# Mutating a nanobody against a bacterial heme-binding protein

A strand proline, flanked by two leucines, is the landmark of this site on a bacterial heme-binding protein. Nearby helices and loops add a mixture of nonpolar and charged side chains.

Target sequence: MKTKQVITLDDAKRVAAAARAEAAGNHWDVVIAIVDEGGHLKYFEREDAMIGSIEVAIAKAKSALLFRRPSKLWEDKVVAGNSGCLSMPGVLATEGGLPLIIGDDVVGAIGVSGVKSSEDGQVAAAGAKAL

Starting nanobody: QVQLVESGGGLVQTGGSLRLSCAASGRTFRKYAYGWFRQAPGKEREFVSSINLRFDLTFYANSVKGRFTISRDNAKNTVYLQMNSLKAEDTAVYYCAAADAYNMGFQDPEAQEYWGQGTQVTVSS

The predicted pose of the binder on its target:
Amino acid sequence: MKTKQVITLDDAKRVAAAARAEAAGNHWDVVIAIVDEGGHLKYFEREDAMIGSIEVAIAKAKSALLFRRPSKLWEDKVVAGNSGCLSMPGVLATEGGLPLIIGDDVVGAIGVSGVKSSEDGQVAAAGAKAL
Amino acid sequence: QVQLVESGGGLVQTGGSLRLSCAASGRTFRKYAYGWFRQAPGKEREFVSSINLRFDLTFYANSVKGRFTISRDNAKNTVYLQMNSLKAEDTAVYYCAAADAYNMGFQDPEAQEYWGQGTQVTVSS
């Protein structure tokens, strides 16, 4: 059997704080969601982002975890005309979801929604770098 | 800090091949995306290719797809650009660049955090 690292709540809080700071510095209202290594919600915050962003942020995080890749990958494939990826369970084809990585291990994922997808991605990247 | 040193440029005839190398030093090699950009005289720096080492993803400008291949050697902390079927329009100074792998702005010169000094590639008939 194998051992693996898992994120703690303190790890998730540190990631979320960095993402929140990036959003606040740009005056963006976003949802920030972080899932653990099993894809279950570990951390969630929303102040004034629209309610439609709630499930989107969570889905972006889950997509990044499931496929171990940024959700932007799927957005780029759709833009290039390869829409077959939309039929795969768990794909969310919009930027804003990123795996959280320690060494070679995906230990969770962050999802951000509330502004343009590239801006969601910028907020998510700021969070992920803080792990 | 990451330092990037390009090599492998030179003069080659149309249809020929060159392999550029970008040796990275400093922080962890695998935490970055590495890109090749080029600048011809009187033109703006343009995207050629990139490899994201964290997610193992590669990208190419349409003008080089099928002719250029980006690759890496983790043991040597080096990224390569194999350039085949070279054309006069490929003549430029080629720059290696790097950014944190979480930064998905791989085609944008302004999104890059570190730059090498450049290596000249000249394609003649």

Every structure and every verdict on binding here comes from computation, and none from measurement. Residues are numbered sequentially along each chain, without an antibody scheme.

At the start, the nanobody's CDR1 loop forms a salt bridge from Arg30 to target Asp104. CDR2 meets the target through Arg54, Phe55 and Leu57, and CDR3 through Asp100, Tyr102 and Met104. All mutations are in the nanobody. Each variant is made from and compared with the running best, initially the starting design, and its mutations are carried forward only where stated.

1. What happens with Phe55 to Gln in CDR2 and Tyr102 to Val in CDR3? Prediction: The modelled interaction gets much weaker. Phe55 lies against target Pro70, Pro99 and Ile101. Tyr102 nestles among target Leu98, Ala125, Ala128 and Lys129 and hydrogen-bonds to the backbone of Pro99 and Ile101. The variant cannot be placed reliably on the target. Removing both rings probably leaves this largely nonpolar surface poorly covered, though their separate costs are unknown.

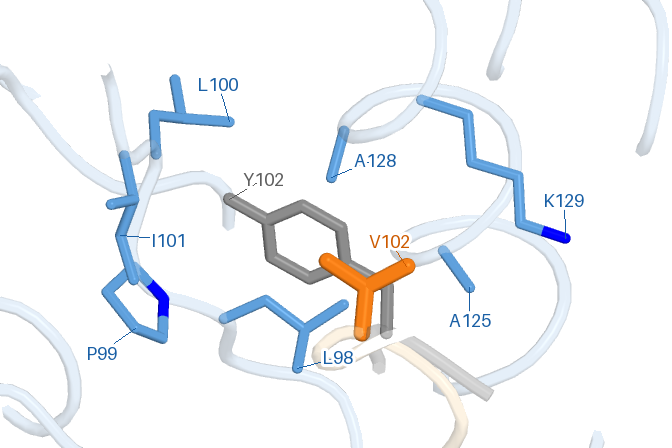
Tyr102 to Val, with the old side chain gray, the new one orange and target residues including Leu98, Pro99 and Ile101 blue. In every panel, a dashed line is a polar contact in that particular model; the discussion ignores those that don't recur across predictions.

2. What does Tyr102 to Leu do alone? Prediction: It is expected to hurt greatly. No dependable binding arrangement emerges. Leucine is hydrophobic, but it has neither a flat ring nor a hydroxyl to offer the target's strand backbone, which suggests that nonpolar bulk alone is insufficient here.

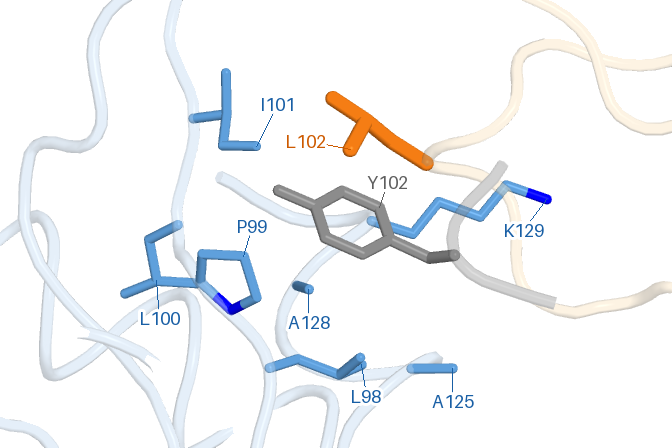
Tyr102 to Leu among target Leu98, Pro99, Ile101, Ala125 and Ala128.

3. How does Phe59 to Tyr in CDR2 fare with Met104 to Gly in CDR3? Prediction: The variant is predicted to bind more tightly and becomes the running best. Phe59 has no lasting contact, whereas Tyr59 brushes target Leu73 and Asp76. Met104 rests on target Pro70 and Lys72, while Gly104 only grazes Lys72 and Glu95. The added hydroxyl may suit the aspartate, or methionine may fit awkwardly beside charged residues; either mutation could be responsible.

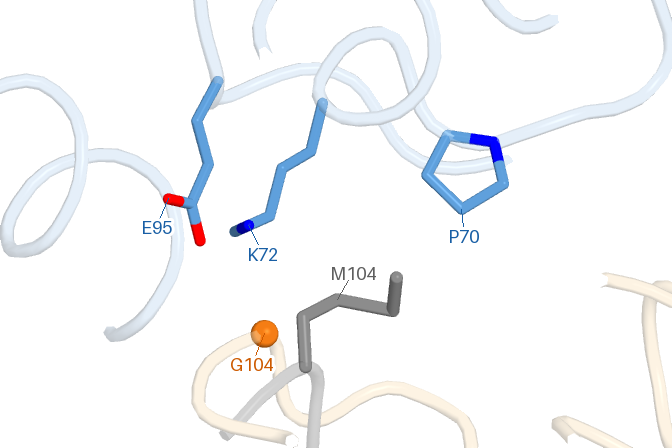
Met104 to Gly near target Pro70, Lys72 and Glu95.

4. What follows from Leu57 to Asn and Tyr102 to Asn? Prediction: The pair is predicted to be strongly deleterious. Leu57 leans on target Arg69 and Leu73, and Tyr102 lies between the target's strand and a helix. The variant's placement is uncertain, but small polar amides are plausibly poor substitutes for the packing of either residue.

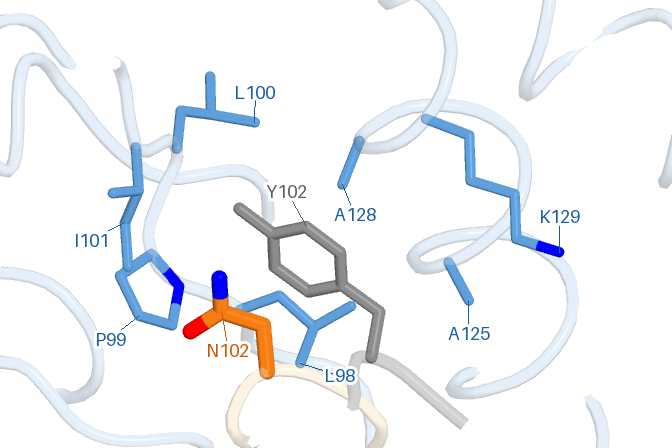
Tyr102 to Asn with target Leu98, Pro99, Ile101 and Lys129.

5. What about Arg54 to Tyr in CDR2 with Phe106 to Tyr in CDR3? Prediction: This variant is predicted to bind far more weakly. In the running best, Arg54 sits against target Ile101, and Phe106 skims target Lys72 and Asp76. The new complex is too uncertain to interpret, and these modest contacts do not explain so large a loss.

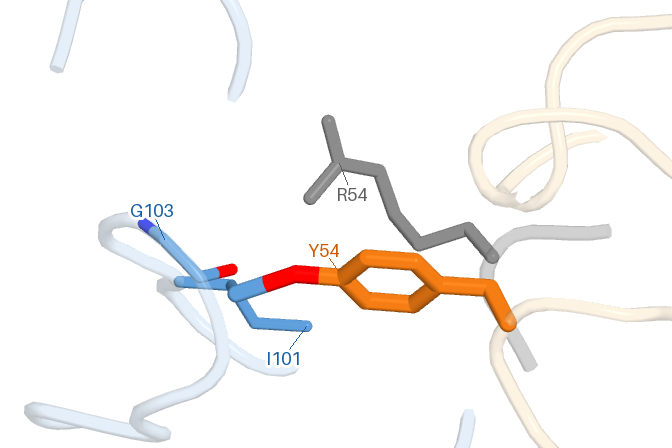
Arg54 to Tyr beside target Ile101 and Gly103.

6. How do Arg54 to Leu and Leu57 to Asp work together? Prediction: They make the modelled interaction much weaker. Leu54 keeps the contact with target Ile101, while Asp57 trades packing against target Arg69 and Leu73 for a salt bridge to Arg69. That bridge may not repay the lost nonpolar contact and the cost of stripping water from a carboxylate. Losing the binder's arginine could also matter.

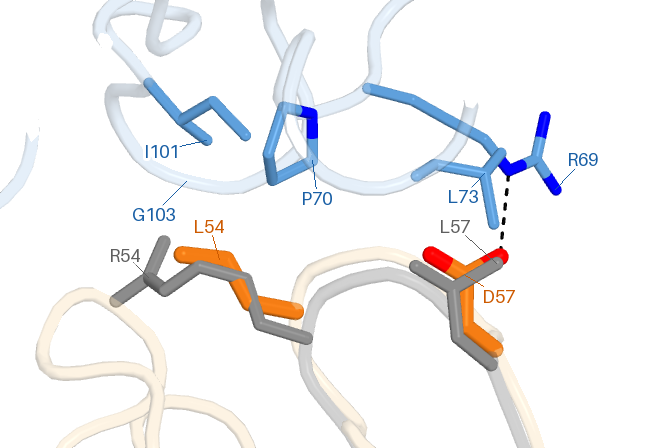
Arg54 to Leu and Leu57 to Asp with target Arg69, Leu73 and Ile101.

7. What is the effect of Leu57 to Val with Asp100 to Lys in CDR3? Prediction: The mutations are expected to hurt badly. The variant has no trustworthy bound structure. Valine may be too short to reproduce leucine's contacts with target Arg69 and Leu73. Binder Asp100 lies against target Lys129, so lysine there could also bring like charges together.

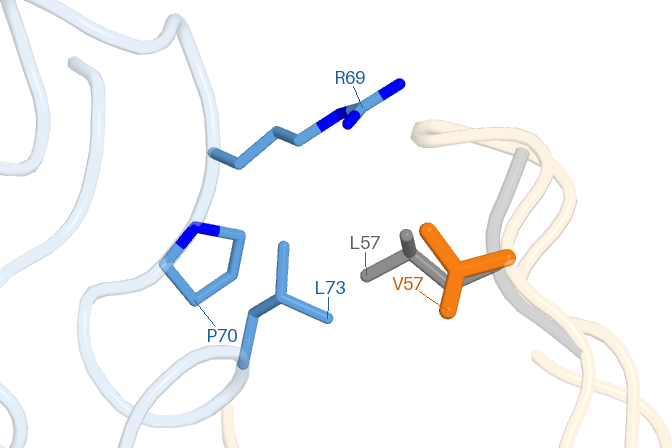
Leu57 to Val, laid onto the earlier design's pose, near target Arg69, Pro70 and Leu73.

8. What do Phe55 to Ile and Leu57 to Pro bring? Prediction: Much weaker binding is predicted. In the running best, these CDR2 residues together cover target Arg69, Pro70, Leu73, Pro99 and Ile101; where their replacements sit is unclear. Both remain nonpolar, but isoleucine lacks a broad aromatic face, and proline restricts the backbone and may distort the loop.

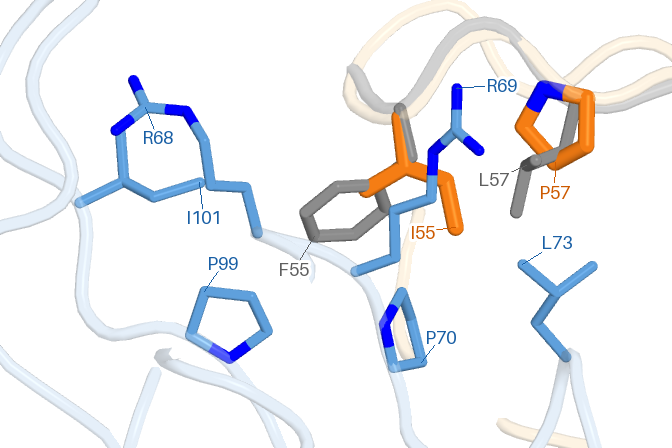
Phe55 to Ile and Leu57 to Pro, overlaid on the earlier pose, with target Arg69, Pro70, Leu73 and Pro99.

9. How does CDR3 respond to Asn103 to Lys and Gly104 to Pro? Prediction: The combination is predicted to be highly deleterious. Asn103 hydrogen-bonds to target Lys129, and Gly104 lightly touches target Lys72 and Glu95. No convincing complex is found for the variant. A charged lysine side chain cannot accept that hydrogen bond, and proline may forbid a backbone shape that glycine allows.

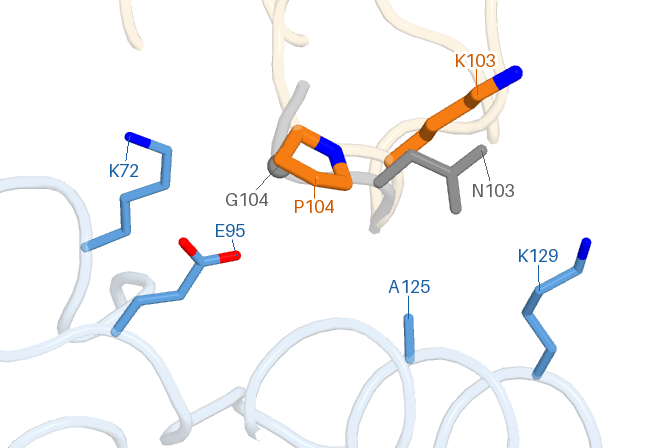
Asn103 to Lys and Gly104 to Pro near target Lys72, Glu95 and Lys129.

10. What comes of Leu57 to Ile with Gly104 to Ser? Prediction: The modelled interaction gets stronger, and both mutations join the running best. Ile57 preserves the packing against target Arg69 and Leu73. Ser104 settles against target Lys72 and hydrogen-bonds to Glu95, while binder Tyr59 gains a hydrogen bond to target Asp76. Adding polar bonds without giving up nonpolar contact is a likely explanation for the gain.

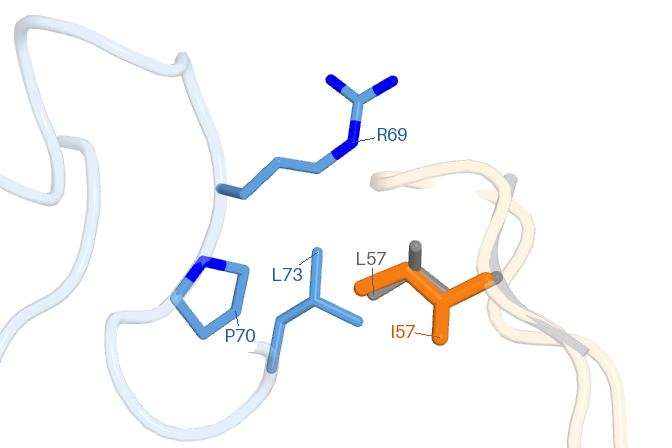
Leu57 to Ile beside target Arg69, Pro70 and Leu73.

11. What happens with Phe55 to Asp and Asp100 to Ser? Prediction: The nanobody is predicted to bind much more weakly. Phe55 covers target Arg69, Pro70, Pro99 and Ile101, with a backbone hydrogen bond to Arg69. The variant's position is unresolved. Aspartate probably suits this mostly nonpolar patch poorly despite the nearby arginine, and serine removes a negative charge beside target Lys129.

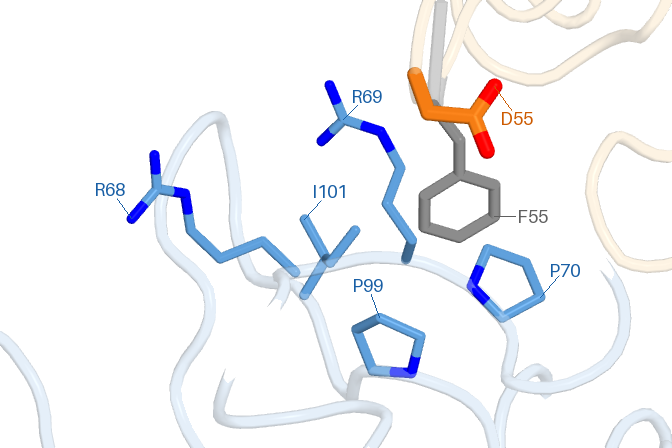
Phe55 to Asp, placed on the earlier pose, with target Arg69, Pro70, Pro99 and Ile101.

12. How does Tyr59 to Trp fare alongside Tyr102 to Asp? Prediction: Together they are expected to hurt severely. The new contacts cannot be assigned with confidence. Tryptophan lacks the hydroxyl that Tyr59 can offer target Asp76, and aspartate would put a short, charged side chain by target Leu98, Ala125 and Ala128. Variant 2 suggests that losing Tyr102 could be enough.

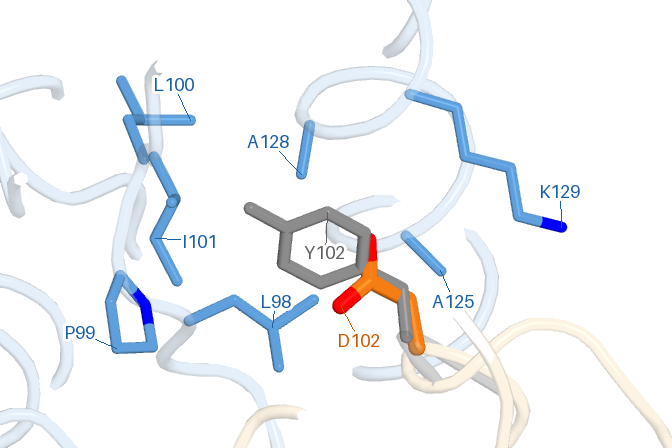
Tyr102 to Asp, superimposed on the earlier pose, among target Leu98, Ala125, Ala128 and Lys129.

13. What does Ser104 to Ala do alone? Prediction: The modelled interaction gets weaker. Alanine still rests on target Lys72, but the hydrogen bond to target Glu95 disappears. Because only a hydroxyl is removed, the comparison supports the inference that this bond is useful.

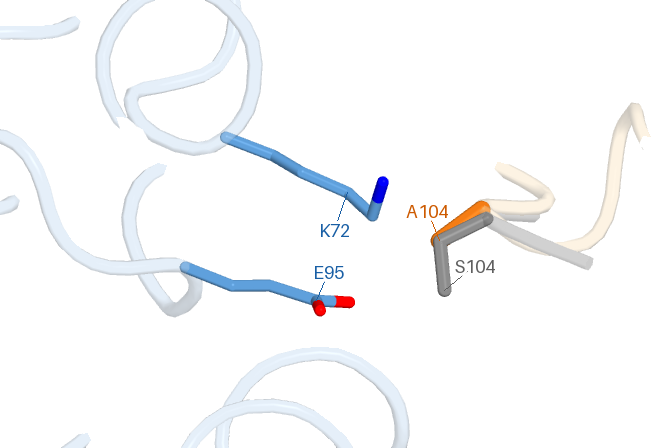
Ser104 to Ala next to target Lys72 and Glu95.

14. What results from Phe55 to Asp with Tyr102 to Leu? Prediction: A strongly deleterious effect is predicted. Both rings that meet target Pro99 and Ile101 are gone, and no reliable pose remains. Tyr102 to Leu is already very damaging alone in the starting design, so this result says little about position 55 itself.

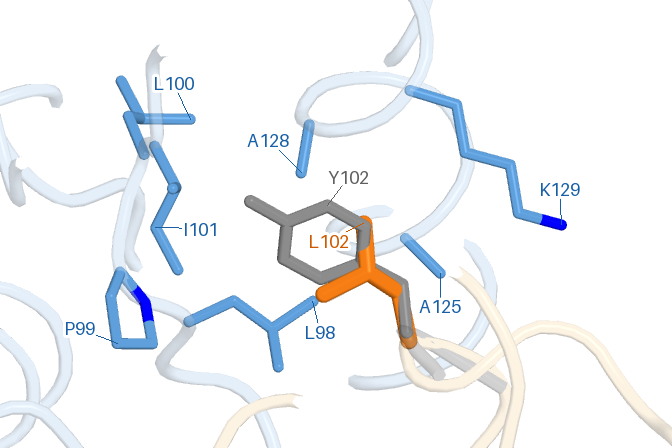
Tyr102 to Leu, laid onto the earlier pose, with target Leu98, Pro99, Ile101 and Ala128.

15. What is the effect of Gln112 to Met in CDR3? Prediction: It is expected to help, and the variant becomes the running best. Neither glutamine nor methionine makes a persistent contact with the target, so the contacts do not explain the gain.

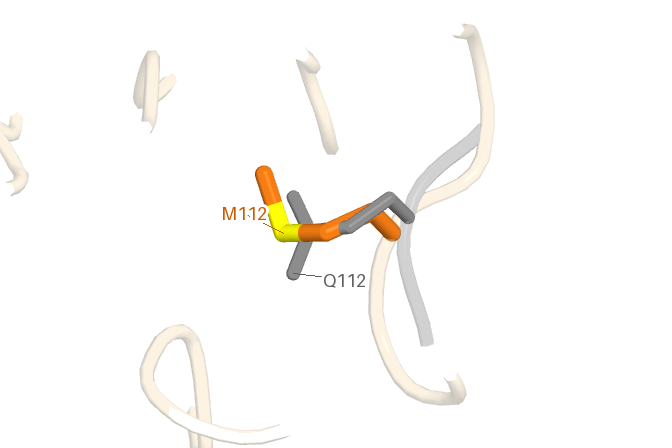
Gln112 to Met, with no target residue close enough to be drawn.

16. What does Asp100 to Tyr do? Prediction: The variant is predicted to bind far more weakly. Tyr100 still lies against target Lys129, but binder Tyr102 loses its own contact with that lysine. A new hydrogen bond from binder Arg54 to the backbone of target Gly103 does not compensate. The loss may reflect the missing negative charge, or a bulky ring disturbing the packing around Tyr102.

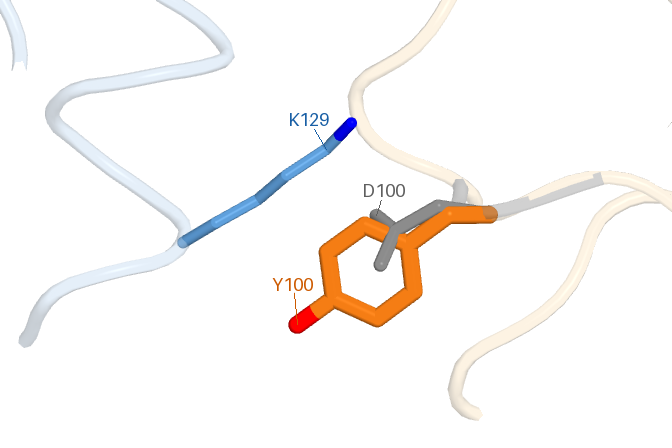
Asp100 to Tyr beside target Lys129.

The best design overall is variant 15, which carries Leu57 to Ile, Phe59 to Tyr, Met104 to Ser (by way of glycine) and Gln112 to Met. It is predicted to bind much more tightly than the start, with a confidently modelled interface.

Final nanobody: QVQLVESGGGLVQTGGSLRLSCAASGRTFRKYAYGWFRQAPGKEREFVSSINLRFDITYYANSVKGRFTISRDNAKNTVYLQMNSLKAEDTAVYYCAAADAYNSGFQDPEAMEYWGQGTQVTVSS

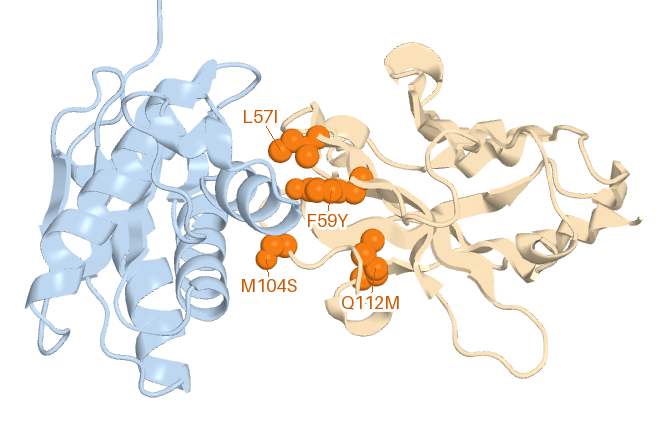
The whole final complex, with the target pale blue, the nanobody pale orange and side chains that differ from the start as orange spheres.

The predictions favor a binder that covers the target's strand around Pro99 and Ile101 with aromatic side chains. The clearest case is binder Tyr102, which combines packing with hydrogen bonding to the target backbone. In CDR2 they favor keeping Arg54 and Phe55, with isoleucine or leucine at position 57 against target Leu73, although these positions change only in paired mutations.

Around that core, the predictions favor polar partners for the target's charges: binder Ser104 for Glu95, Tyr59 for Asp76, and Asp100 and Asn103 for Lys129. Single mutations support Ser104 and Asp100 most directly. Binder Met112 is favored for no evident structural reason, and the Arg30 salt bridge persists untested.

They disfavor replacing binder Tyr102 with smaller residues, even leucine, and putting tyrosine at position 100. With less certainty, they also disfavor polar or charged side chains at binder positions 55 and 57, proline at 57 or 104, and lysines facing target Lys129.